An antibody Fv against a HicB-like antitoxin domain

The starting design is an antibody Fv set against the helices and a neighbouring strand of its target, a HicB-like antitoxin domain-containing protein from Chloroflexota. All structures are computed, and each effect comes from comparing modelled interfaces, not from measurement.

Target sequence: MRVYQFTVIIERQPEGEYLVSVPALPGCYTEGRTLEEAREMAVDAIRAYCASLLKHGDPIPVEFPREQFVGRLSVDLEPA

Starting design: VH: QVQLQQPGAELVKPGASVKLSCKASGYTKGFYADHWVKQRPGHGLEWIGEIFTVIGLANYNEKIQKKATLTADKSSSTAFMQLSSLTSEDSAVYYCARRFFARNKIVWGAGTTVTVSS VL: DILLTQSPAILSVSPGERVSFSCRASQSVDRYLHWYQQRTNGSPRLLIKYTSRSESGIPSRFSGSGSGTDFTLSINSVESEDIANYYCQQDYSFPRTFGSGTKLEIK

This is the structural model for those sequences.
């Protein structure tokens, strides 16, 4: 059994749910009613996605342990 | 609300093929898999396979003779299962089910009854 | 393949009684064990997911428990509408498998 690590981005929605996206796995989205449920659902979704890749001999995207920075940038644009 | 529409019945001859459809209506976004399940009269449920449209991969039950090919048409939100080289052993109800990984919800179709007879 | 063994094959009880359905896996399925109800001529209906989590809209009389290889579905007060076949199902590993089923009959 090989252990893989994936970065997840969890955003709390206006309605209170937590939406999860997985940058390394395009289209792999899930959600939960709490942060803990969202983490659990993400594990389930990642597991399903990757198990299908493995069954077909496709590579699992590998995330190297690297420092990441997430932020907002202000960009001025000229009016069209 | 998501609903899955399947034709009610298909009558086919031995040796022929049939393509079963499973059309989703309602909300269809997100990460999901479409599963196909066989149930012969008087028998339990048997998993045939699943297709993940987002990844473009189908997984099949390797313990069963290869009868099925799973495909999907994303634009019409329709999953398909083609069954080939039909025999009387293939007479069964075939269900499709869509499993959404958001909140792990599943929706079942009403099933298509396939009858293989001369 | 993970074999799911359900026992007994038939449960016959009176209305209001508590019943339990057993499902034993041939190897661990962690928490990935789900319970379905299927009425005569009906589609499977998910009752309990991930061993013990109730699906939306399922009556509270249904509950699930267990872990690893031994799982139980319980109805704490059986009603006539509960006449059906009950199946456990695992999606821990390929292929996905269903149990053999337990038929519930009401006297």
């Amino acid at each position: 059994m090989r252990v893989y690590q994936f970065t997840v981005i969890i955003e709390r929605q206006p309605e209170g749910e937590y939406l999860v996206s997985v940058p390394a796995l395009p289209g792999c989205y899930t959600e939960g009613r709490t942060l803990e449920e969202a983490r659990e659902m993400a594990v389930d979704a990642i597991r399903a996605y990757c198990a299908s890749l493995l069954k077909h001999g496709d590579p699992i995207p590998v995330e190297f342990p690297r420092e990441q920075f997430v932020g907002r940038l202000s960009v001025d644009l000229e009016p069209a | 609300q998501v609903q899955l529409q399947q034709p009610g019945a298909e009558l086919v001859k031995p040796g022929a093929s049939v393509k079963l459809s499973c059309k989703a209506s309602g909300y269809t976004k997100g990460f999901y898999a479409d599963h196909w399940v066989k149930q012969r009269p008087g028998h339990g449920l048997e998993w045939i396979g699943e297709i993940f449209t987002v990844i473009g991969l189908a997984n099949y039950n390797e313990k069963i003779q290869k009868k099925a090919t799973l495909t999907a048409d994303k634009s019409s939100s329709t999953a398909f299962m083609q069954l080939s080289s039909l025999t009387s052993e293939d007479s069964a109800v075939y269900y499709c089910a869509r499993r959404f990984f958001a909140r792990n919800k599943i929706v079942w179709g009403a099933g298509t009854t396939v009858t293989v007879s001369s | 393949d993970i074999l799911l063994t359900q026992s007994p094959a038939i449960l016959s009880v009176s209305p209001g009684e508590r019943v339990s359905f057993s499902c034993r896996a041939s190897q661990s399925v962690d928490r990935y064990l789900h319970w379905y109800q299927q009425r005569t001529n009906g589609s499977p209906r998910l009752l309990i997911k991930y061993t013990s989590r109730s699906e939306s809209g399922i009556p509270s009389r249904f509950s699930g428990s267990g872990s690893g290889t031994d799982f139980t579905l319980s109805i704490n007060s059986v009603e006539s509408e509960d006449i059906a076949n009950y199946y456990c199902q695992q999606d821990y590993s390929f292929p996905r498998t269903f149990g053999s089923g337990t038929k519930l009959e009401i006297k």

Binder residues are marked VH or VL and numbered sequentially along each chain, and unmarked residues belong to the target. The VH loops cover the helix running through A45, A48, Y49 and S52 and reach across to T30 and E31 on the strand. The VL loops meet E40, M41, D44, R47, A51 and K55. Each variant is compared with the parent sequence, the best design up to that point.

Carrying VH A58->L, the modelled complex appears less stable than that of the parent sequence. The alanine hydrogen-bonds to H56 through its backbone, which leucine could in principle also do, yet the variant has no reliable predicted pose. The larger side chain may disturb the loop.

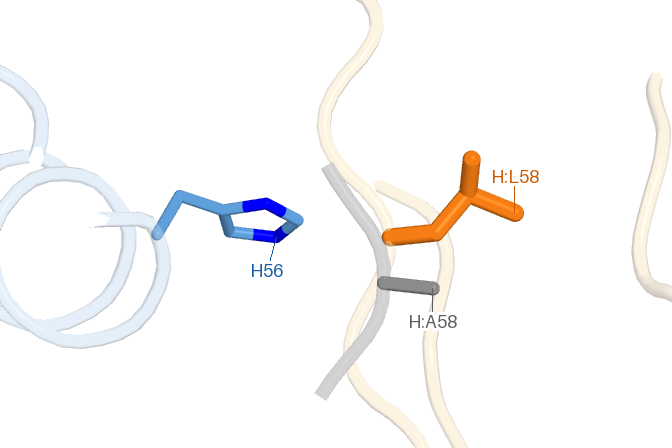
VH A58->L beside H56, with the old side chain in gray, the new one in orange and target residues in blue. The close-ups each come from a single predicted structure, whose polar contacts are dashed; the description keeps to bonds found in a majority of the models.

With VH F101->D, the Fv is probably a weaker binder, according to the prediction. The phenylalanine lies against D44, A45 and A48, and its backbone bonds to T30. Aspartate cannot be placed with confidence, but it would remove a ring from a largely nonpolar patch and bring negative charge close to D44.

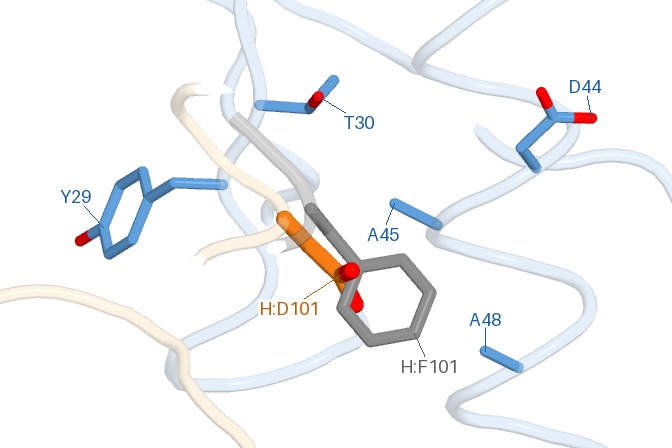
VH F101->D with Y29, T30, D44, A45 and A48.

Once VH L57->I is made, the binder is expected to grip the target more loosely. Leucine rests on S52, L53 and H56, while the variant's pose is uncertain. The two side chains are equal in size, so the difficulty may be that isoleucine branches next to the backbone.

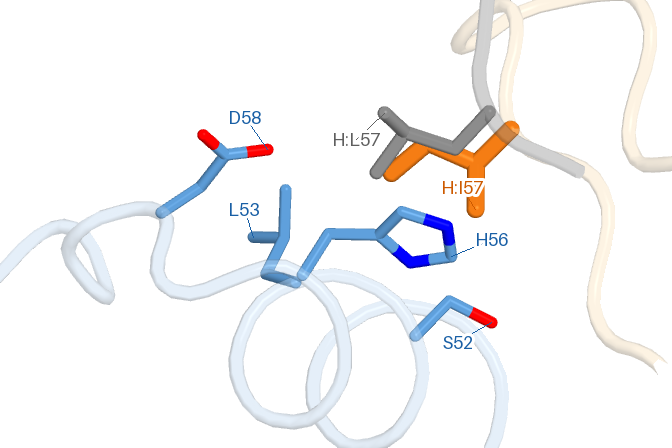
VH L57->I with S52, L53, H56 and D58.

Introducing VH A102->L is predicted to lower binding. Alanine sits against E31, and with leucine the model settles on no dependable arrangement. There may be little room where this loop meets the strand.

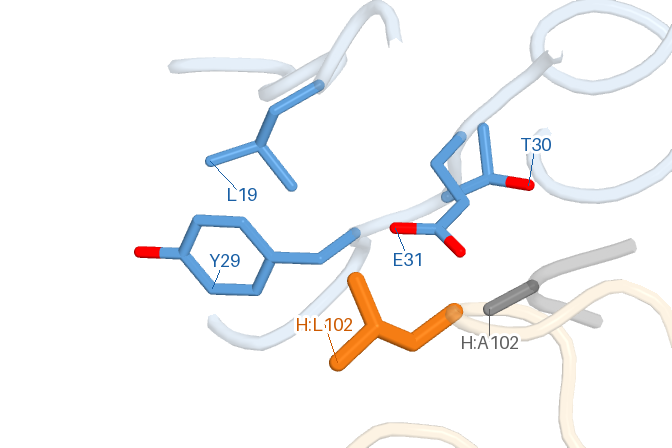
VH A102->L with L19, Y29, T30 and E31.

Carrying VH G30->F, the complex appears far more stable in the model. Glycine makes no lasting contact, whereas the new ring spreads over L19, Y29, T30 and E31. Next door, VH F31 gains a backbone-to-backbone hydrogen bond with Y29, and further off VH R103 shifts from E31 to R33. The ring probably covers unused surface while holding its loop against the target's main chain. This variant becomes the parent sequence.

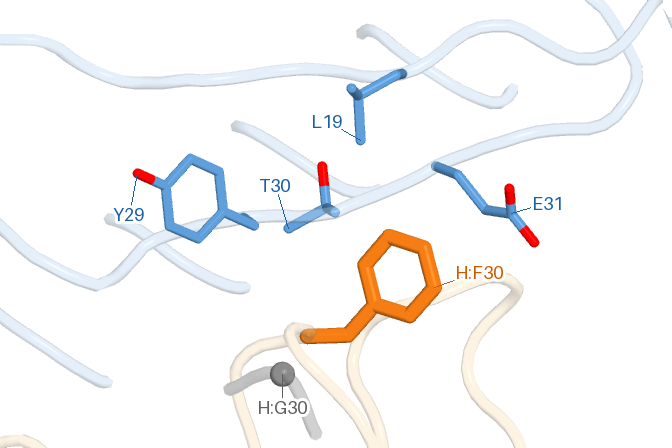
VH G30->F with L19, Y29, T30 and E31.

With VH F31->M, the prediction is for a weaker binder. Methionine keeps the contacts with C28, A45 and Y49 and the backbone bond to Y29, but VH L57 leaves S52 and VH R103 loses a salt bridge with E17. A flexible chain may fill this site less firmly than a flat ring, even while touching the same residues.

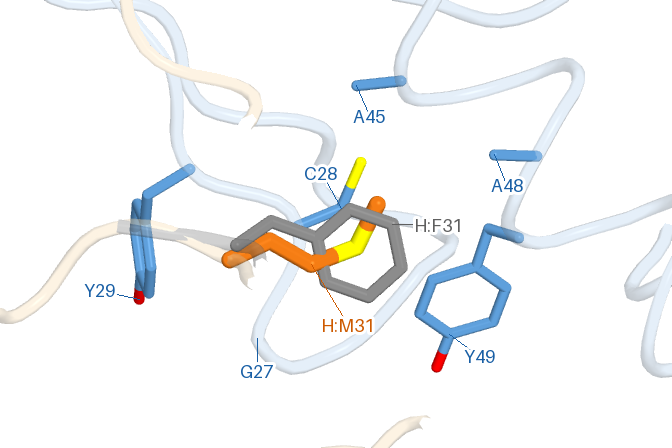
VH F31->M with G27, C28, Y29, A45, A48 and Y49.

Once VH K105->R is made, the binder is predicted to hold the target more tightly. Neither lysine nor arginine keeps in contact with the target, so the effect is presumably indirect, through the shape of the loop. VH F101 now leans on T30 and takes over a backbone bond to E31 from VH R103. Meanwhile VH N104 leaves M41, and VH R103 lies near the like charge of R33. The parent sequence now carries both VH G30->F and VH K105->R.

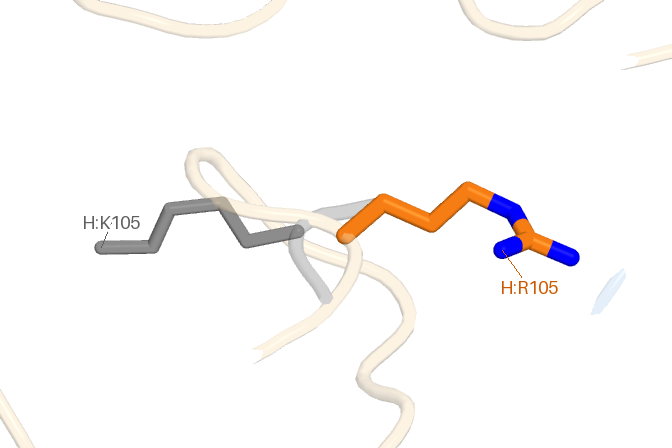
VH K105->R, with no target residue near enough to be drawn.

Introducing VH F30->P is expected to lower binding sharply. The ring that covers L19 and Y29 through E31 is gone, and no trustworthy pose remains. Proline offers much less surface, and it also constrains the backbone beside the bond between VH F31 and Y29.

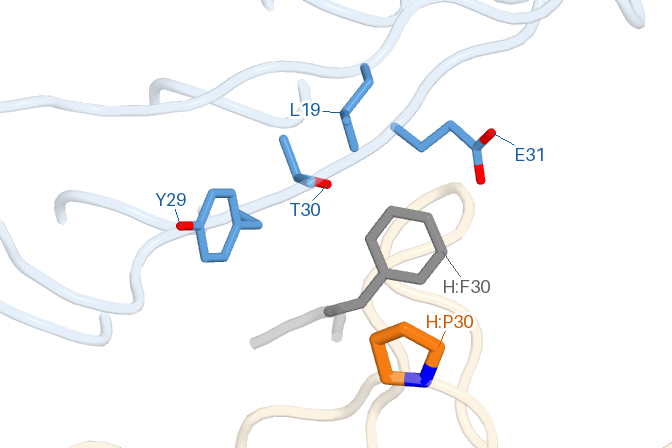
VH F30->P with L19, Y29, T30 and E31.

Carrying VL R53->H, the computed complex appears about as stable as before. Arginine forms salt bridges with E37 and E40, and the shorter, mostly neutral histidine has no persistent contact. Such ion pairs may contribute little when water competes for them at the edge of an interface. The parent sequence keeps its arginine.

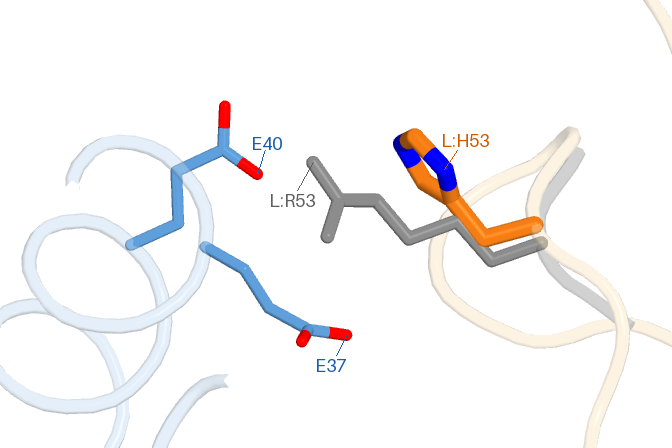
VL R53->H with E37 and E40.

With VH L57->N, predicted binding is much the same as for the parent sequence. Asparagine gives up L53, stays against H56 and hydrogen-bonds to both the side chain and the backbone of S52. Polar bonds seem to compensate for lost nonpolar contact. Asparagine also branches at the same point as leucine, which fits the idea that shape is what disfavors isoleucine. The substitution is not carried forward.

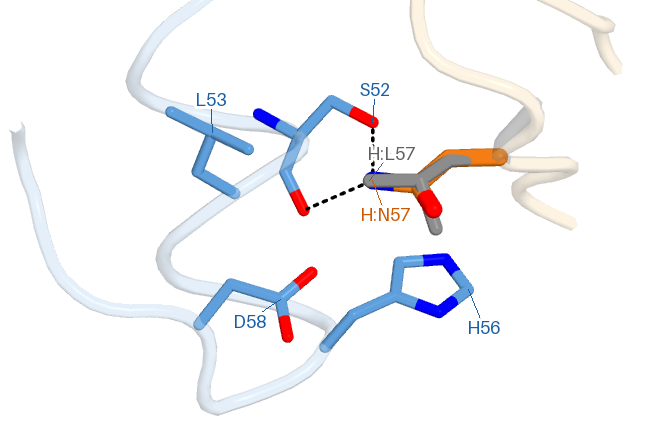
VH L57->N with S52, L53, H56 and D58.

Once VL Y32->A is made, the modelled grip on the target loosens. Tyrosine lies across D44 and R47, and alanine reaches neither. VL Y50 also loses M41, and VH F101 loses its contact with T30 and its bond to E31, suggesting that the ring helps to seat both chains.

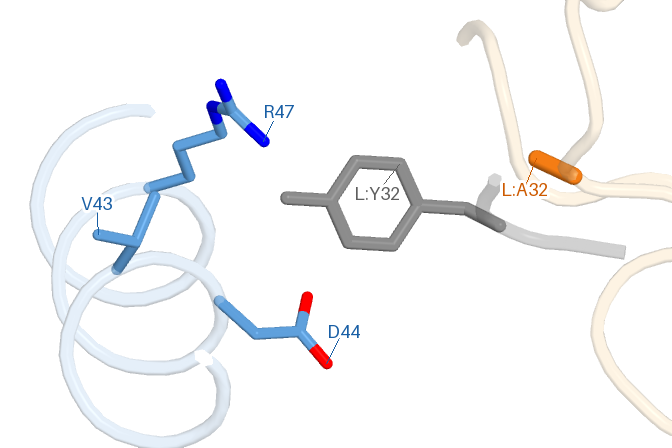
VL Y32->A with V43, D44 and R47.

Introducing VL Y50->I lowers predicted binding by a wide margin. Tyrosine covers M41 and D44 and hydrogen-bonds to the latter, while isoleucine only grazes D44 and has no polar group to offer it. VH F101 again slips from T30 and E31, and new contacts elsewhere, including a backbone hydrogen bond between VL D91 and R47, evidently do not make up the loss.

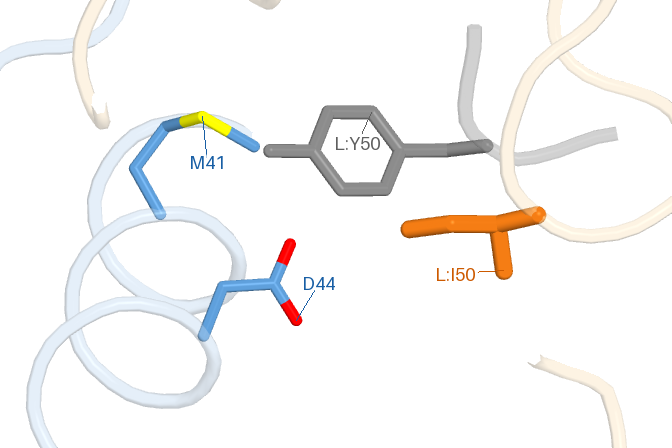
VL Y50->I with M41 and D44.

Carrying VH F30->N, the complex appears far less stable in the prediction. The broad contact with L19 and the strand gives way to an uncertain pose. Asparagine lacks the backbone constraint of proline yet also fares badly. Since glycine too falls well short of phenylalanine, the common cause is probably the missing large nonpolar surface.

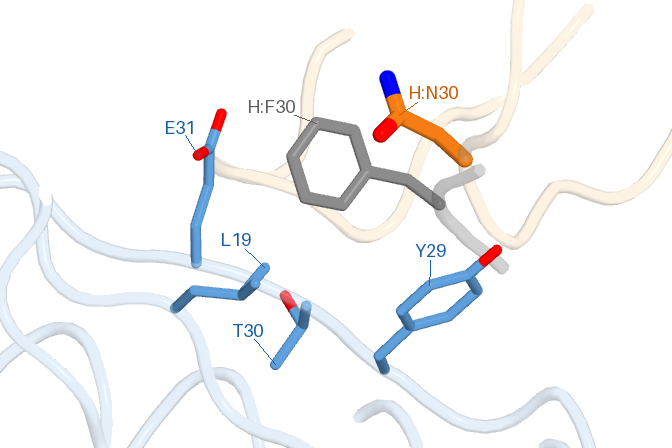
VH F30->N with L19, Y29, T30 and E31.

With VH R103->N, the model points to a weaker binder. Arginine forms a salt bridge with E17 despite its closeness to R33. Asparagine removes that repulsion, rests against R33 and bonds to the backbones of E31 and R33, but it loses E17. That ion pair appears to be worth more than the contacts replacing it.

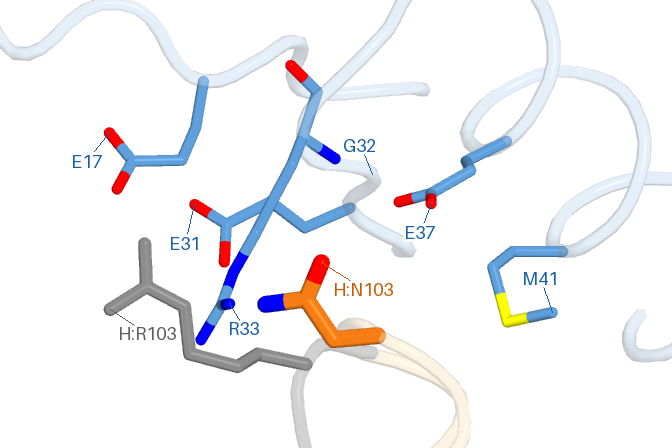
VH R103->N with E17, E31, G32, R33, E37 and M41.

Once VH F31->M is made again, now alongside VH R105, the binder is expected to grip far more loosely. Methionine still meets C28, A45 and Y49 and keeps the bond to Y29, so its own contacts do not explain the result. VH L57 leaves S52 as before, and VH F101 trades its bond to E31 and its packing against T30 for a backbone bond to T30. The penalty may be larger here because the substitution undoes contacts that arrive with VH R105.

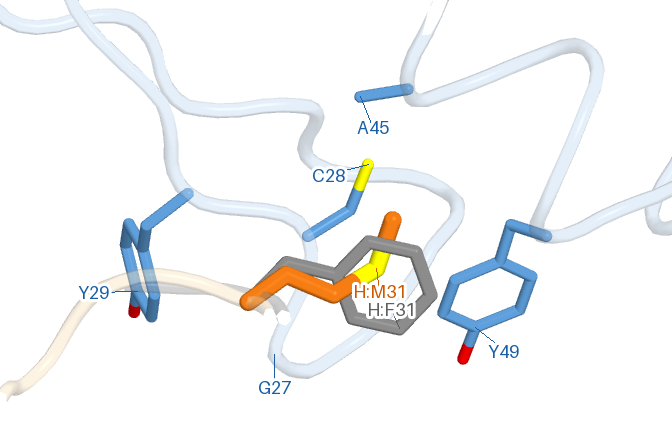
VH F31->M with G27, C28, Y29, A45 and Y49.

Introducing VL Y50->N is predicted to reduce binding. Asparagine preserves a hydrogen bond to D44 but loses the packing against M41 and D44, and VL Y32 also comes away from D44. VL D91 gains a salt bridge with R47. The loss is smaller than with isoleucine, which suggests that the hydrogen bond supplies part of the tyrosine's value and the ring the rest.

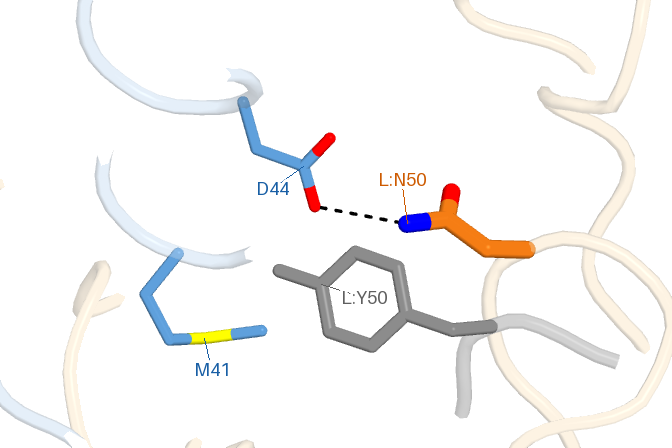
VL Y50->N with M41 and D44.

The best design overall carries VH G30->F + VH K105->R. It is predicted to bind far better than the starting design, although confidence in its modelled interface is only moderate.

Final design: VH: QVQLQQPGAELVKPGASVKLSCKASGYTKFFYADHWVKQRPGHGLEWIGEIFTVIGLANYNEKIQKKATLTADKSSSTAFMQLSSLTSEDSAVYYCARRFFARNRIVWGAGTTVTVSS VL: DILLTQSPAILSVSPGERVSFSCRASQSVDRYLHWYQQRTNGSPRLLIKYTSRSESGIPSRFSGSGSGTDFTLSINSVESEDIANYYCQQDYSFPRTFGSGTKLEIK

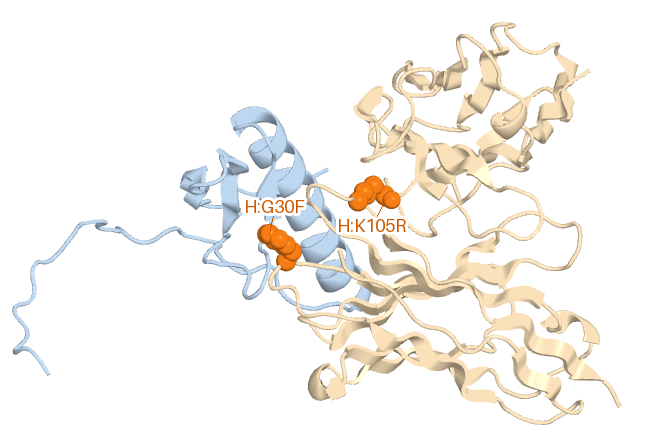
The whole final complex, with the target in pale blue, the binder in pale orange and the side chains at VH G30->F and VH K105->R as orange spheres.

Against this target, the predictions favor an interface carried by aromatic side chains: phenylalanine at VH 30 over L19 and the strand, at VH 31 against C28, A45 and Y49, and at VH 101 against D44, A45 and A48, together with tyrosine at VL 32 and VL 50 around D44. At VL 50 both the ring and a hydrogen-bond donor seem to count. Arginine is preferred at VH 103, where it reaches E17, and at VH 105, where it probably shapes the loop. There is more freedom at VL 53, which accepts histidine, and at VH 57, which accepts leucine or asparagine. The models disfavor isoleucine at VH 57, leucine in place of the small alanines at VH 58 and VH 102, negative charge at VH 101, and every replacement tried for the aromatic rings, even one that touches the same target residues.